# Nanobody contacts on a tetratricopeptide repeat protein

The binder covered a mostly helical surface of a tetratricopeptide repeat protein from Phycisphaerae, where leucines and aromatic rings lay among charged side chains, next to an acidic loop. All structures and binding outcomes described here were predictions from modeled complexes, not measurements.

Target sequence: MSERIEQLQKLLETDPNDPFCLYGLAQEYGKEDDHEQAVAWYDRTLEADANYCYAYYHKAKSLDELDRTEEARETLERGIERAQAVGDEKALGELAGYLDALT

Starting nanobody (VHH): QVQLVESGGGLVQAGGSLRLSCAASGRDFSIYLSGWFRQAPGKEREFVAAINWVRGITYYADSVKGRFTISRDNAKNTVYLQMNSLKPEDTAVYYCAALAVYPEDPGYDYSIYWGQGTQVTVSS

This is the structural model for those sequences.
Amino acid sequence: MSERIEQLQKLLETDPNDPFCLYGLAQEYGKEDDHEQAVAWYDRTLEADANYCYAYYHKAKSLDELDRTEEARETLERGIERAQAVGDEKALGELAGYLDALT
Amino acid sequence: QVQLVESGGGLVQAGGSLRLSCAASGRDFSIYLSGWFRQAPGKEREFVAAINWVRGITYYADSVKGRFTISRDNAKNTVYLQMNSLKPEDTAVYYCAALAVYPEDPGYDYSIYWGQGTQVTVSS
């Protein structure tokens, strides 16, 4: 296991629900091509903050890498709903663009 | 990228106080979270205290609650650890760590940095 992942896990012992740290851990697993763990940690991020718009985007990328393309589309659709609800126009555009690329 | 430099360590008698500093330098970064860890000889590195720069929340290990205070100076990119009522069990190398975020679209990039450590020795 990489030293960076271990360090992030130790930081999360302090605040297990900090969305940025959860998101960071998911990103680290994605960098190691462990997309199953990346998806799990993006899910934990979204449990902590359902409006963490870019977590939907990157979760969908990891799902797509795992050939779970229908789940990726569903994830992007949920992200679009949340980006619309919070008025994040930049995230909305990127989520919609990726959904188009999968459809 | 980001460099962290600790200072303020030294030798102190039990019951005394020390203040550690950790200055972050670099280009085009913001600190999200920073904190202090310590490692005594033959032991694993353990968490001491942290501060979330965005949320303003502080965290402490149970062993230091009430004795140690973490704070920050945003203008200097510096985090401090005020250590009061020191005990011989606090003897360790103290490491500063920071989770730095870079201004990137869409804000995904981050890195974790560690300082080289500063020795704190508490004598009986």
């Amino acid at each position: 296991m990489s030293e960076r992942i271990e360090q992030l896990q130790k930081l999360l012992e302090t605040d297990p629900n900090d969305p940025f740290c959860l998101y960071g851990l998911a990103q680290e697993y994605g960098k190691e091509d462990d997309h199953e763990q990346a998806v799990a940690w993006y899910d934990r991020t979204l449990e902590a903050d359902a409006n963490y718009c870019y977590a939907y985007y990157h979760k969908a990328k990891s799902l797509d890498e795992l050939d779970r393309t229908e789940e990726a589309r569903e994830t992007l659709e949920r992200g679009i709903e949340r980006a619309q609800a919070v008025g994040d126009e930049k995230a909305l555009g990127e989520l919609a663009g990726y959904l188009d690329a999968l459809t | 990228q980001v460099q962290l430099v600790e200072s303020g360590g030294g030798l102190v008698q039990a019951g005394g106080s020390l203040r550690l500093s950790c200055a972050a330098s670099g280009r085009d970064f913001s600190i999200y979270l920073s904190g202090w860890f310590r490692q005594a000889p033959g032991k694993e590195r353990e968490f001491v205290a942290a501060i979330n720069w965005v949320r303003g929340i502080t965290y402490y290990a149970d062993s230091v609650k009430g004795r140690f205070t973490i704070s920050r100076d945003n203008a200097k990119n510096t985090v401090y650890l005020q250590m009061n009522s020191l005990k011989p069990e606090d003897t360790a190398v103290y490491y500063c760590a920071a989770l730095a975020v870079y201004p990137e679209d869409p804000g995904y990039d981050y890195s974790i940095y560690w300082g080289q450590g500063t020795q704190v020795t508490v004598s009986s």

Residues were numbered sequentially along each chain, without an antibody numbering scheme. Each variant was made from the parent sequence, meaning the best design up to that point, and compared with it. The swaps fell in the nanobody's binding loops, CDR1, CDR2 and CDR3.

## The aromatic patch and its acidic edge

For predicted binding to the target, Y32D+L33R in CDR1 was harmful. In the parent sequence, Y32 had rested against target D18 and F20 and hydrogen-bonded to D18, while L33 had met target L11. The variant could not be placed reliably on the target. An acid near an aspartate and a charge against a leucine were both plausible liabilities.

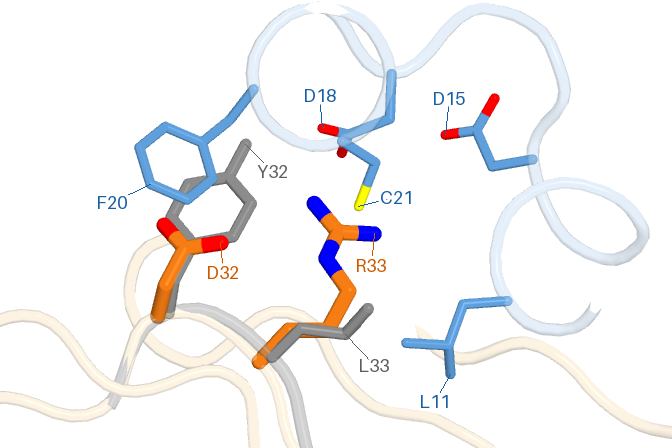
Y32D+L33R overlaid on the parent pose near target L11, D18 and F20, with old side chains gray, new ones orange and target residues blue. Only one of the repeated predictions is pictured each time, with dashes for its possible hydrogen bonds; some don't hold up in repeat predictions, and the text doesn't count them.

Binding after Y108E+Y110Q in CDR3 was predicted to be reduced. Y108 had lain against target Y23 and Y54. Y110 had covered target L8, F20, G24 and E28, with hydrogen bonds to E28 and the G24 backbone. No dependable binding geometry emerged, suggesting that flexible polar chains were poor substitutes for this pair of rings.

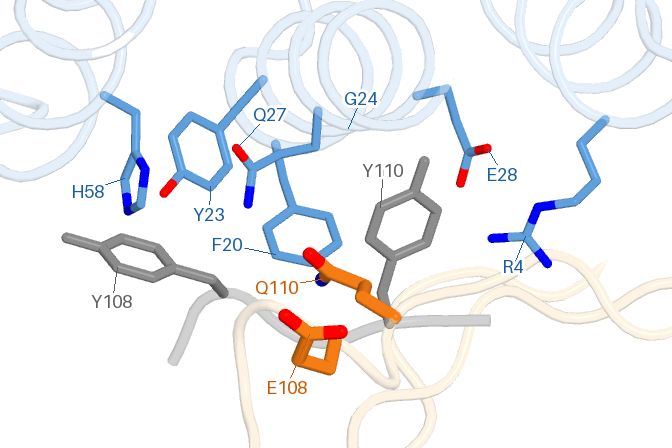
Y108E+Y110Q overlaid on the parent pose near target F20, Y23, G24 and E28.

Relative to the parent sequence, N52A+P106W+Y108N made a poorer predicted binder. The swaps removed the CDR2 amide that had hydrogen-bonded to target D18, enlarged a CDR3 residue that had only grazed target Y54 and E94, and took away the ring facing target Y23 and Y54. The resulting pose was uncertain, and any of these changes could have contributed.

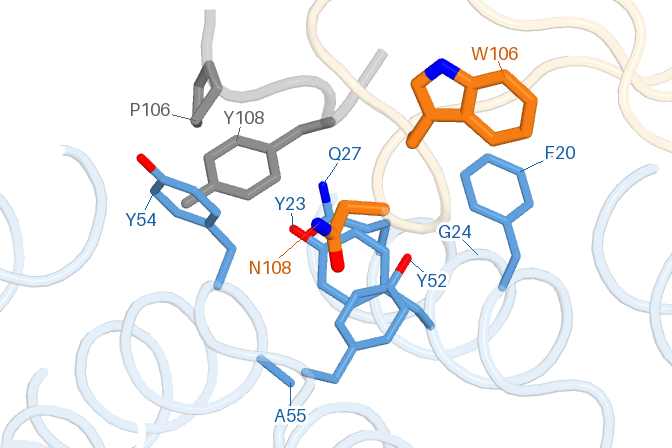
P106W+Y108N overlaid on the parent pose near target F20, Y23, Y52 and Y54.

For modeled binding, Y32W+R55W was detrimental. Tryptophan kept CDR1 position 32 aromatic but lacked tyrosine's hydroxyl, a likely partner for target D18. In CDR2, it replaced an arginine at the fringe of target D18 and P19. The complex was too poorly defined to show whether added bulk or lost polarity mattered more.

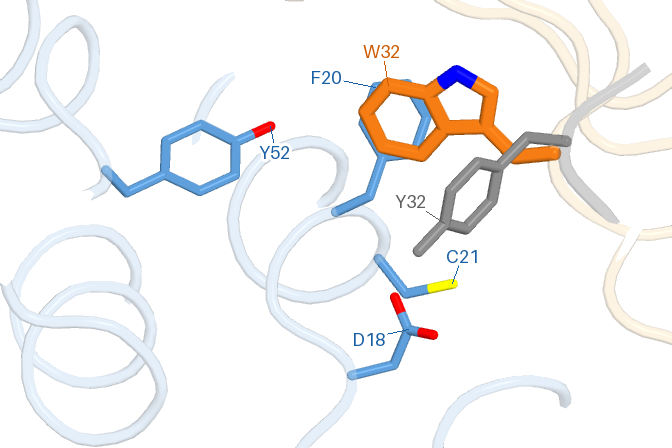
Y32W overlaid on the parent pose near target D18, F20, C21 and Y52.

## The first helix and the neighboring aromatic patch

Predicted binding after L33V+I112F was greatly improved. In CDR3, I112 had contacted target L8 alone, whereas F112 spread across target R4, Q7, L8 and L11 and hydrogen-bonded to R4 through its backbone. In CDR1, the smaller V33 still met target L11.

The binder also shifted. Framework F47 moved from target T14 to K10, A50 reached target L11 and I57 reached target T14, while Y59 lost its hydrogen bond to target D15. A broad ring probably suited the leucine face of this helix, although the swaps were not tested separately. This variant became the parent sequence.

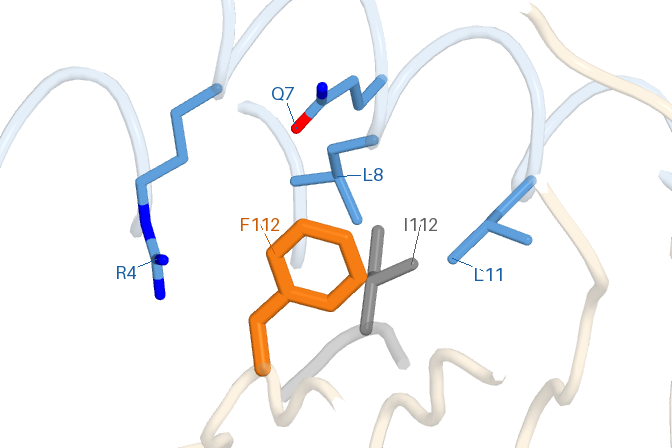
I112F with target R4, Q7, L8 and L11.

Compared with that parent sequence, Y32L+Y110F gave a much poorer predicted binder. L32 kept the contact with target F20. F110 retained those with target F20, G24 and K31 and added Y23 and Q27. Earlier in CDR3, however, backbone hydrogen bonds disappeared from D105 to target K90 and from G107 to target H58 and E94. The cost may therefore have arisen away from the swapped side chains.

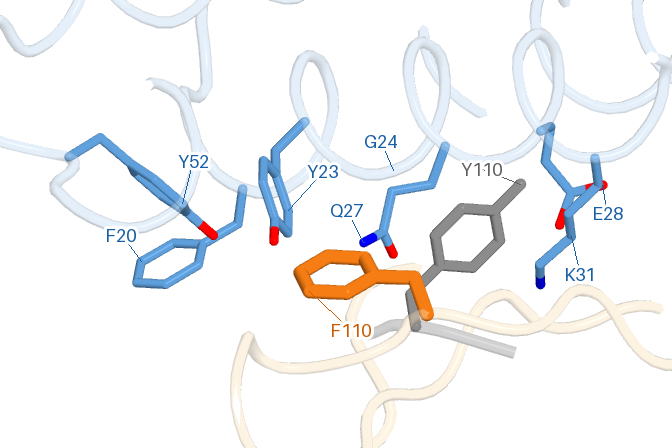
Y110F with target F20, Y23, G24, Q27 and K31.

For computed binding, Y32N+G35M+Y108F was harmful. In CDR1, N32 still met target F20, and M35, like the glycine, only brushed target L11. F108 preserved the tyrosine's contacts with target Y23 and Y54. Binder V33, F37 and A50 all lost their packing against target L11, possibly because the longer methionine disturbed its neighbors.

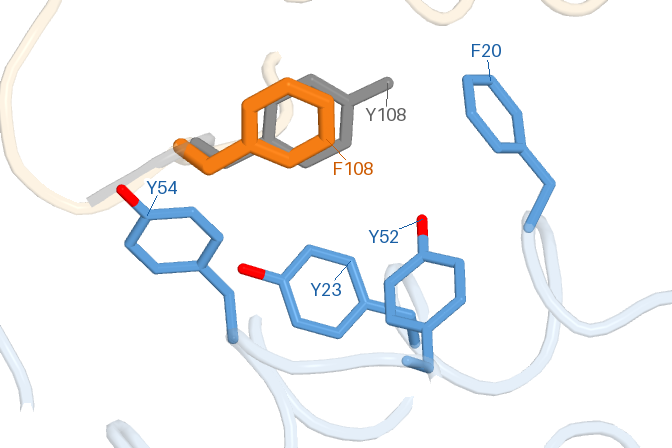
Y108F with target F20, Y23, Y52 and Y54.

## The CDR3 backbone and the polar rim

Binding after I51E+D105I was predicted to fall sharply. CDR2 position 51 stayed marginal to target T14. In CDR3, I105 lost the backbone hydrogen bond to target K90 and found no lasting replacement. G107 also let go of target H58 and E94, and L99 of target L8. The branched isoleucine may have reshaped the loop, though an effect of the new glutamate could not be excluded.

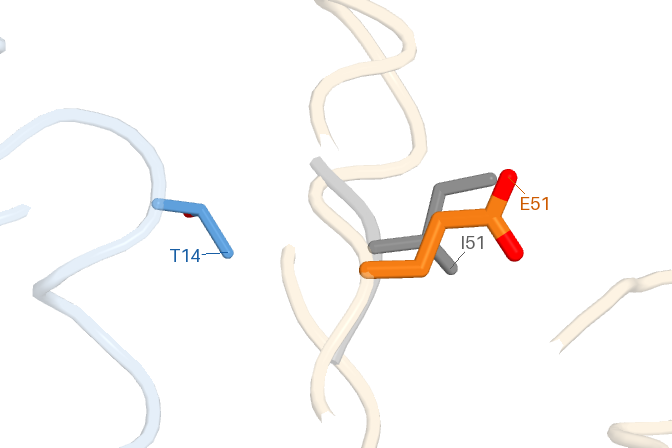
I51E with target T14.

Against the parent sequence, G107Q+Y110K yielded a far weaker predicted binder. The G107 backbone had hydrogen-bonded to target Y23, H58 and E94. Q107 bonded only to E94 and leaned on target Y54, and nearby D105 lost its bond to target K90. K110 still covered target F20 and G24, but put a charge on a largely nonpolar patch. Glycine's small size had probably helped the loop backbone approach the target.

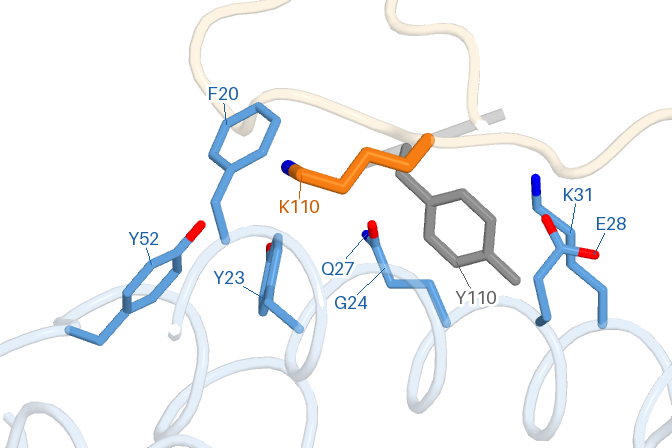
Y110K with target F20, Y23, G24 and Q27.

For predicted binding, I57S+P106G was very harmful. In CDR2, I57 had packed against target T14 and D15, whereas S57 scarcely reached D15. G106 gained backbone hydrogen bonds to target H58 and E94, but the pose shifted. Binder D105 came close to the similarly charged target E94, and framework F37 and F47 lost packing along the first helix. Proline may have restrained the loop despite making little contact itself.

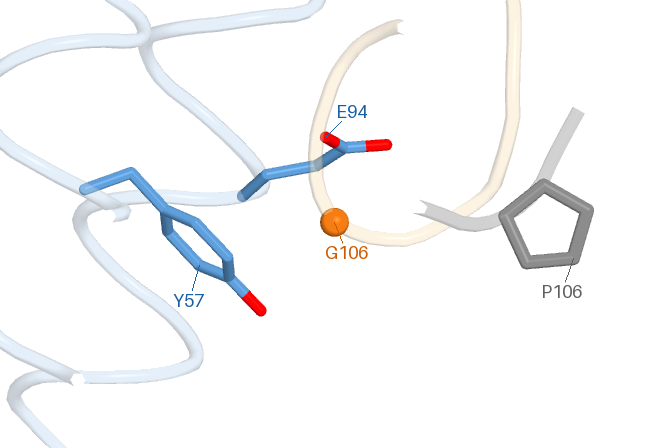
P106G near target Y57 and E94, with the parent binder overlaid on the variant's pose.

Modeled binding after P106Y+Y110H+F112K was greatly reduced. The variant had no trustworthy placement, so its contacts could not be assigned. Lysine in place of the ring spanning target L8 and L11, close to positively charged target R4, was a plausible cause. The proline and the tyrosine facing target F20 had been replaced at the same time, however.

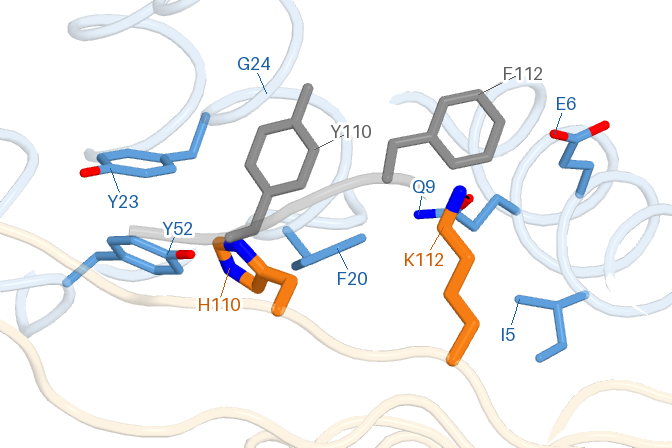
Y110H+F112K with target I5, E6, Q9, F20 and Y23.

Relative to the parent sequence, I57S+S111E made a better predicted binder. S57 exchanged the isoleucine's packing for a hydrogen bond to target D15. In CDR3, S111 had hardly engaged target K31, whereas the longer, acidic E111 formed a salt bridge with it. Both swaps matched polar groups to charged partners, and both were carried forward. The earlier loss with I57S thus appeared to depend on the accompanying P106G.

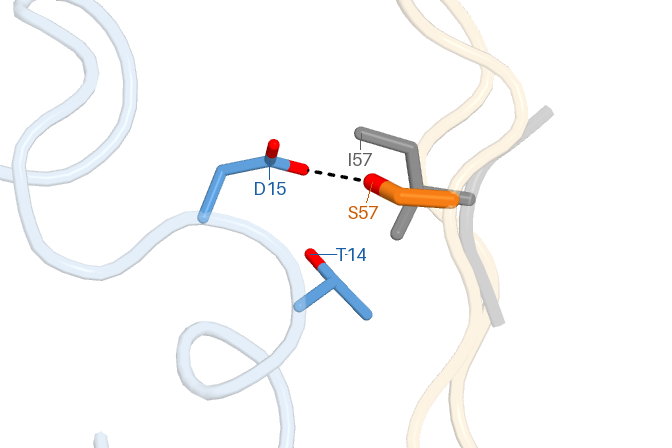
I57S with target T14 and D15.

## The central helices and the acidic loop

For computed binding, L99F+P106G+Y110F in CDR3 was detrimental. F99 extended beyond target L8 to R4 and E28, and G106 remained peripheral. F110 kept its packing but, lacking a hydroxyl, lost the hydrogen bond that Y110 made to target Y52 in this parent sequence. Backbone bonds from D105 to target K90 and from F112 to target R4 also vanished, suggesting that the loop was less well seated.

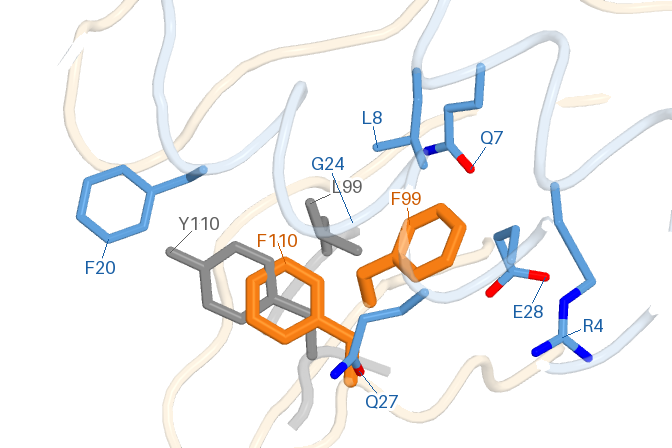
L99F+Y110F with target R4, L8, F20, G24 and E28.

Binding after R55K+Y108A was predicted to drop steeply. K55 reproduced the arginine's packing and salt bridge with target D15. A108, by contrast, lost both the packing against target Y54 and the backbone hydrogen bond to target Y23. Removal of the ring was the likelier explanation, since a methyl group could not span the same surface.

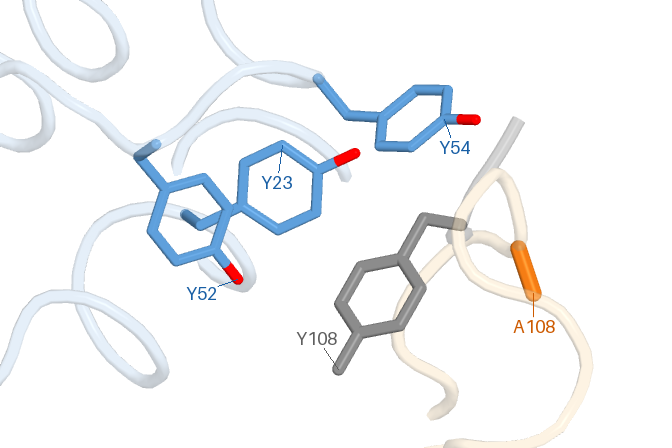
Y108A with target Y23, Y52 and Y54.

Compared with the parent sequence, Y32L+G56D+Y110F gave a better predicted binder. L32 stayed against target F20, and F110 against target F20, Y23 and G24, without the hydrogen bond to target Y52. CDR2 position 56 had no persistent target contact before or after. Elsewhere, V33 gained packing with target F20, and N52 with target T14.

These swaps entered the parent sequence. Y32L+Y110F had fared much worse earlier, so the difference presumably lay in G56D, the intervening I57S+S111E, or both. The contacts did not settle which.

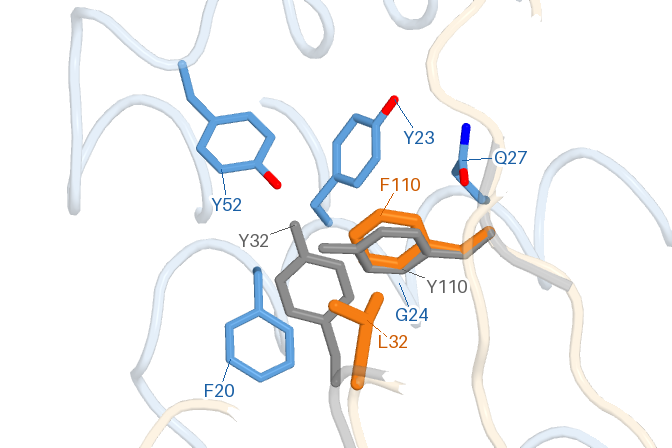
Y32L+Y110F with target F20, Y23, G24, Q27 and Y52.

For modeled binding, A50S+F110H was strongly harmful. In CDR2, S50 largely gave up the alanine's contact with target L11. H110 hydrogen-bonded to target Y52 and the F20 backbone but no longer covered G24. V33 also separated from target L11 and L12, and F47 from target K10. The new polar bonds apparently did not repay the lost packing.

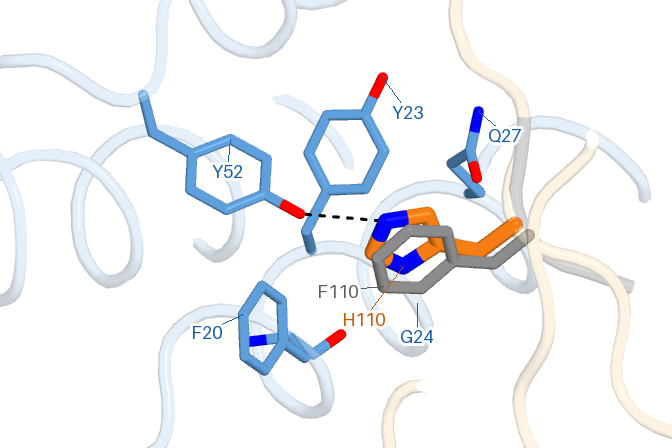
F110H with target F20, Y23, G24 and Y52.

Predicted binding after N52T+F110W was much reduced. N52 had hydrogen-bonded to target T14 and D15 and touched F20, while F110 had fitted over target F20, Y23 and G24. The variant's position on the target could not be established. Threonine may have been too short to replace the amide, or tryptophan too large for the space above the glycine.

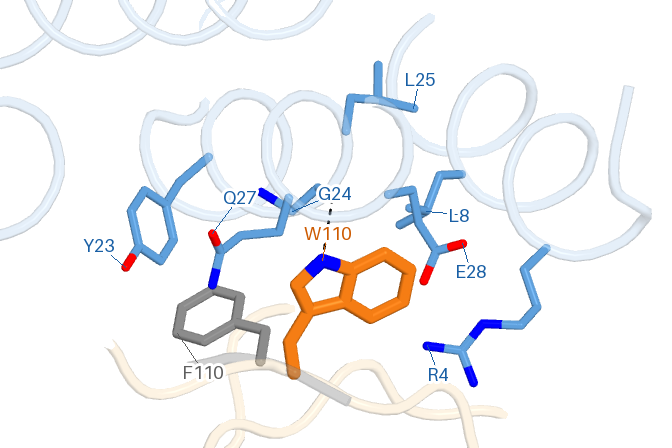
F110W with target L8, Y23, G24, Q27 and E28.

Against the parent sequence, R55N+P106H yielded a far poorer predicted binder. H106 engaged more of the target than proline had, packing against Y54, Y57 and E94 and hydrogen-bonding to Y57, H58 and E94. In CDR2, neutral N55 bonded to target D15 but forfeited the salt bridge that R55 had by then formed with target D18, and N52 lost its bond to target D15. Losses at the acidic loop, or greater CDR3 flexibility, may have outweighed the gains.

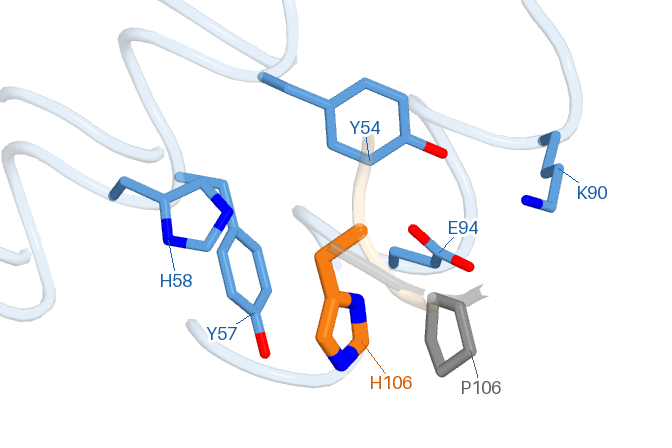
P106H with target Y54, Y57, H58, K90 and E94.

For computed binding, Y59F+Y108F+F110L was highly detrimental. F59 in CDR2 kept the contacts with target E13 and T14, and F108 kept those with target Y23 and Y54 while adding F20. L110 remained on target Y23 and G24 but no longer reached F20, and V33 lost target L12 and F20. Poorer coverage by leucine was one possible cause, although the missing hydroxyls could also have mattered.

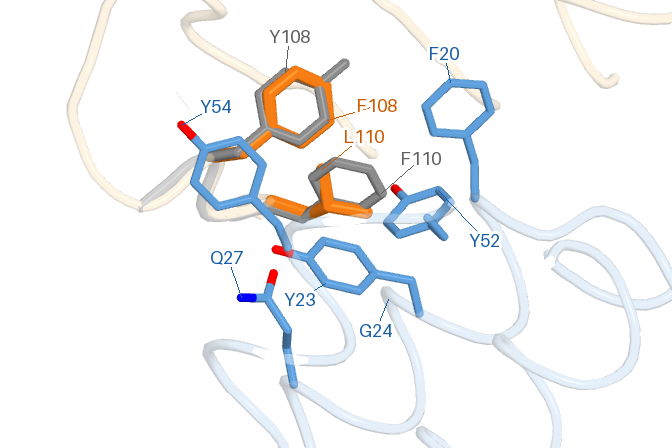
Y108F+F110L with target F20, Y23, G24 and Y54.

## The interface as a whole

The best design combined L33V+I112F, I57S+S111E and Y32L+G56D+Y110F. It was predicted to bind far better than the starting nanobody, and its interface was modeled with confidence.

Final sequence: QVQLVESGGGLVQAGGSLRLSCAASGRDFSILVSGWFRQAPGKEREFVAAINWVRDSTYYADSVKGRFTISRDNAKNTVYLQMNSLKPEDTAVYYCAALAVYPEDPGYDFEFYWGQGTQVTVSS

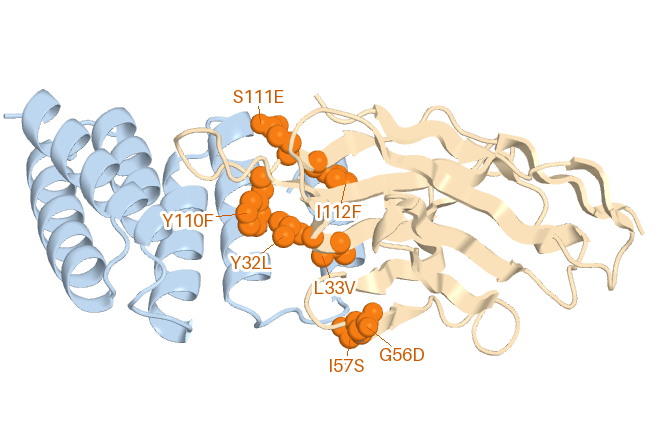
The whole final complex, with the target pale blue, the binder pale orange and the side chains that differ from the start as orange spheres.

Because swaps were always combined, preferences at single positions remained inferences. The predictions favored a nonpolar center, with binder F112 across target L8 and L11, small V33 and A50 beside target L11, and L32 against target F20. They also favored tyrosine at binder position 108 against target Y54, and phenylalanine or tyrosine at 110, depending on the surrounding sequence, over target F20, Y23 and G24.

Around that center, they favored complementary polar groups: binder E111 opposite target K31, and N52, R55 and S57 along target T14, D15 and D18. They also favored retaining binder D105, P106 and G107, a segment whose backbone bonded to target Y23, H58, K90 and E94. The changes to avoid, on these predictions, were small, strongly polar or charged replacements for the CDR3 rings, leucine or tryptophan at 110, and swaps in that backbone segment, even when they created new contacts.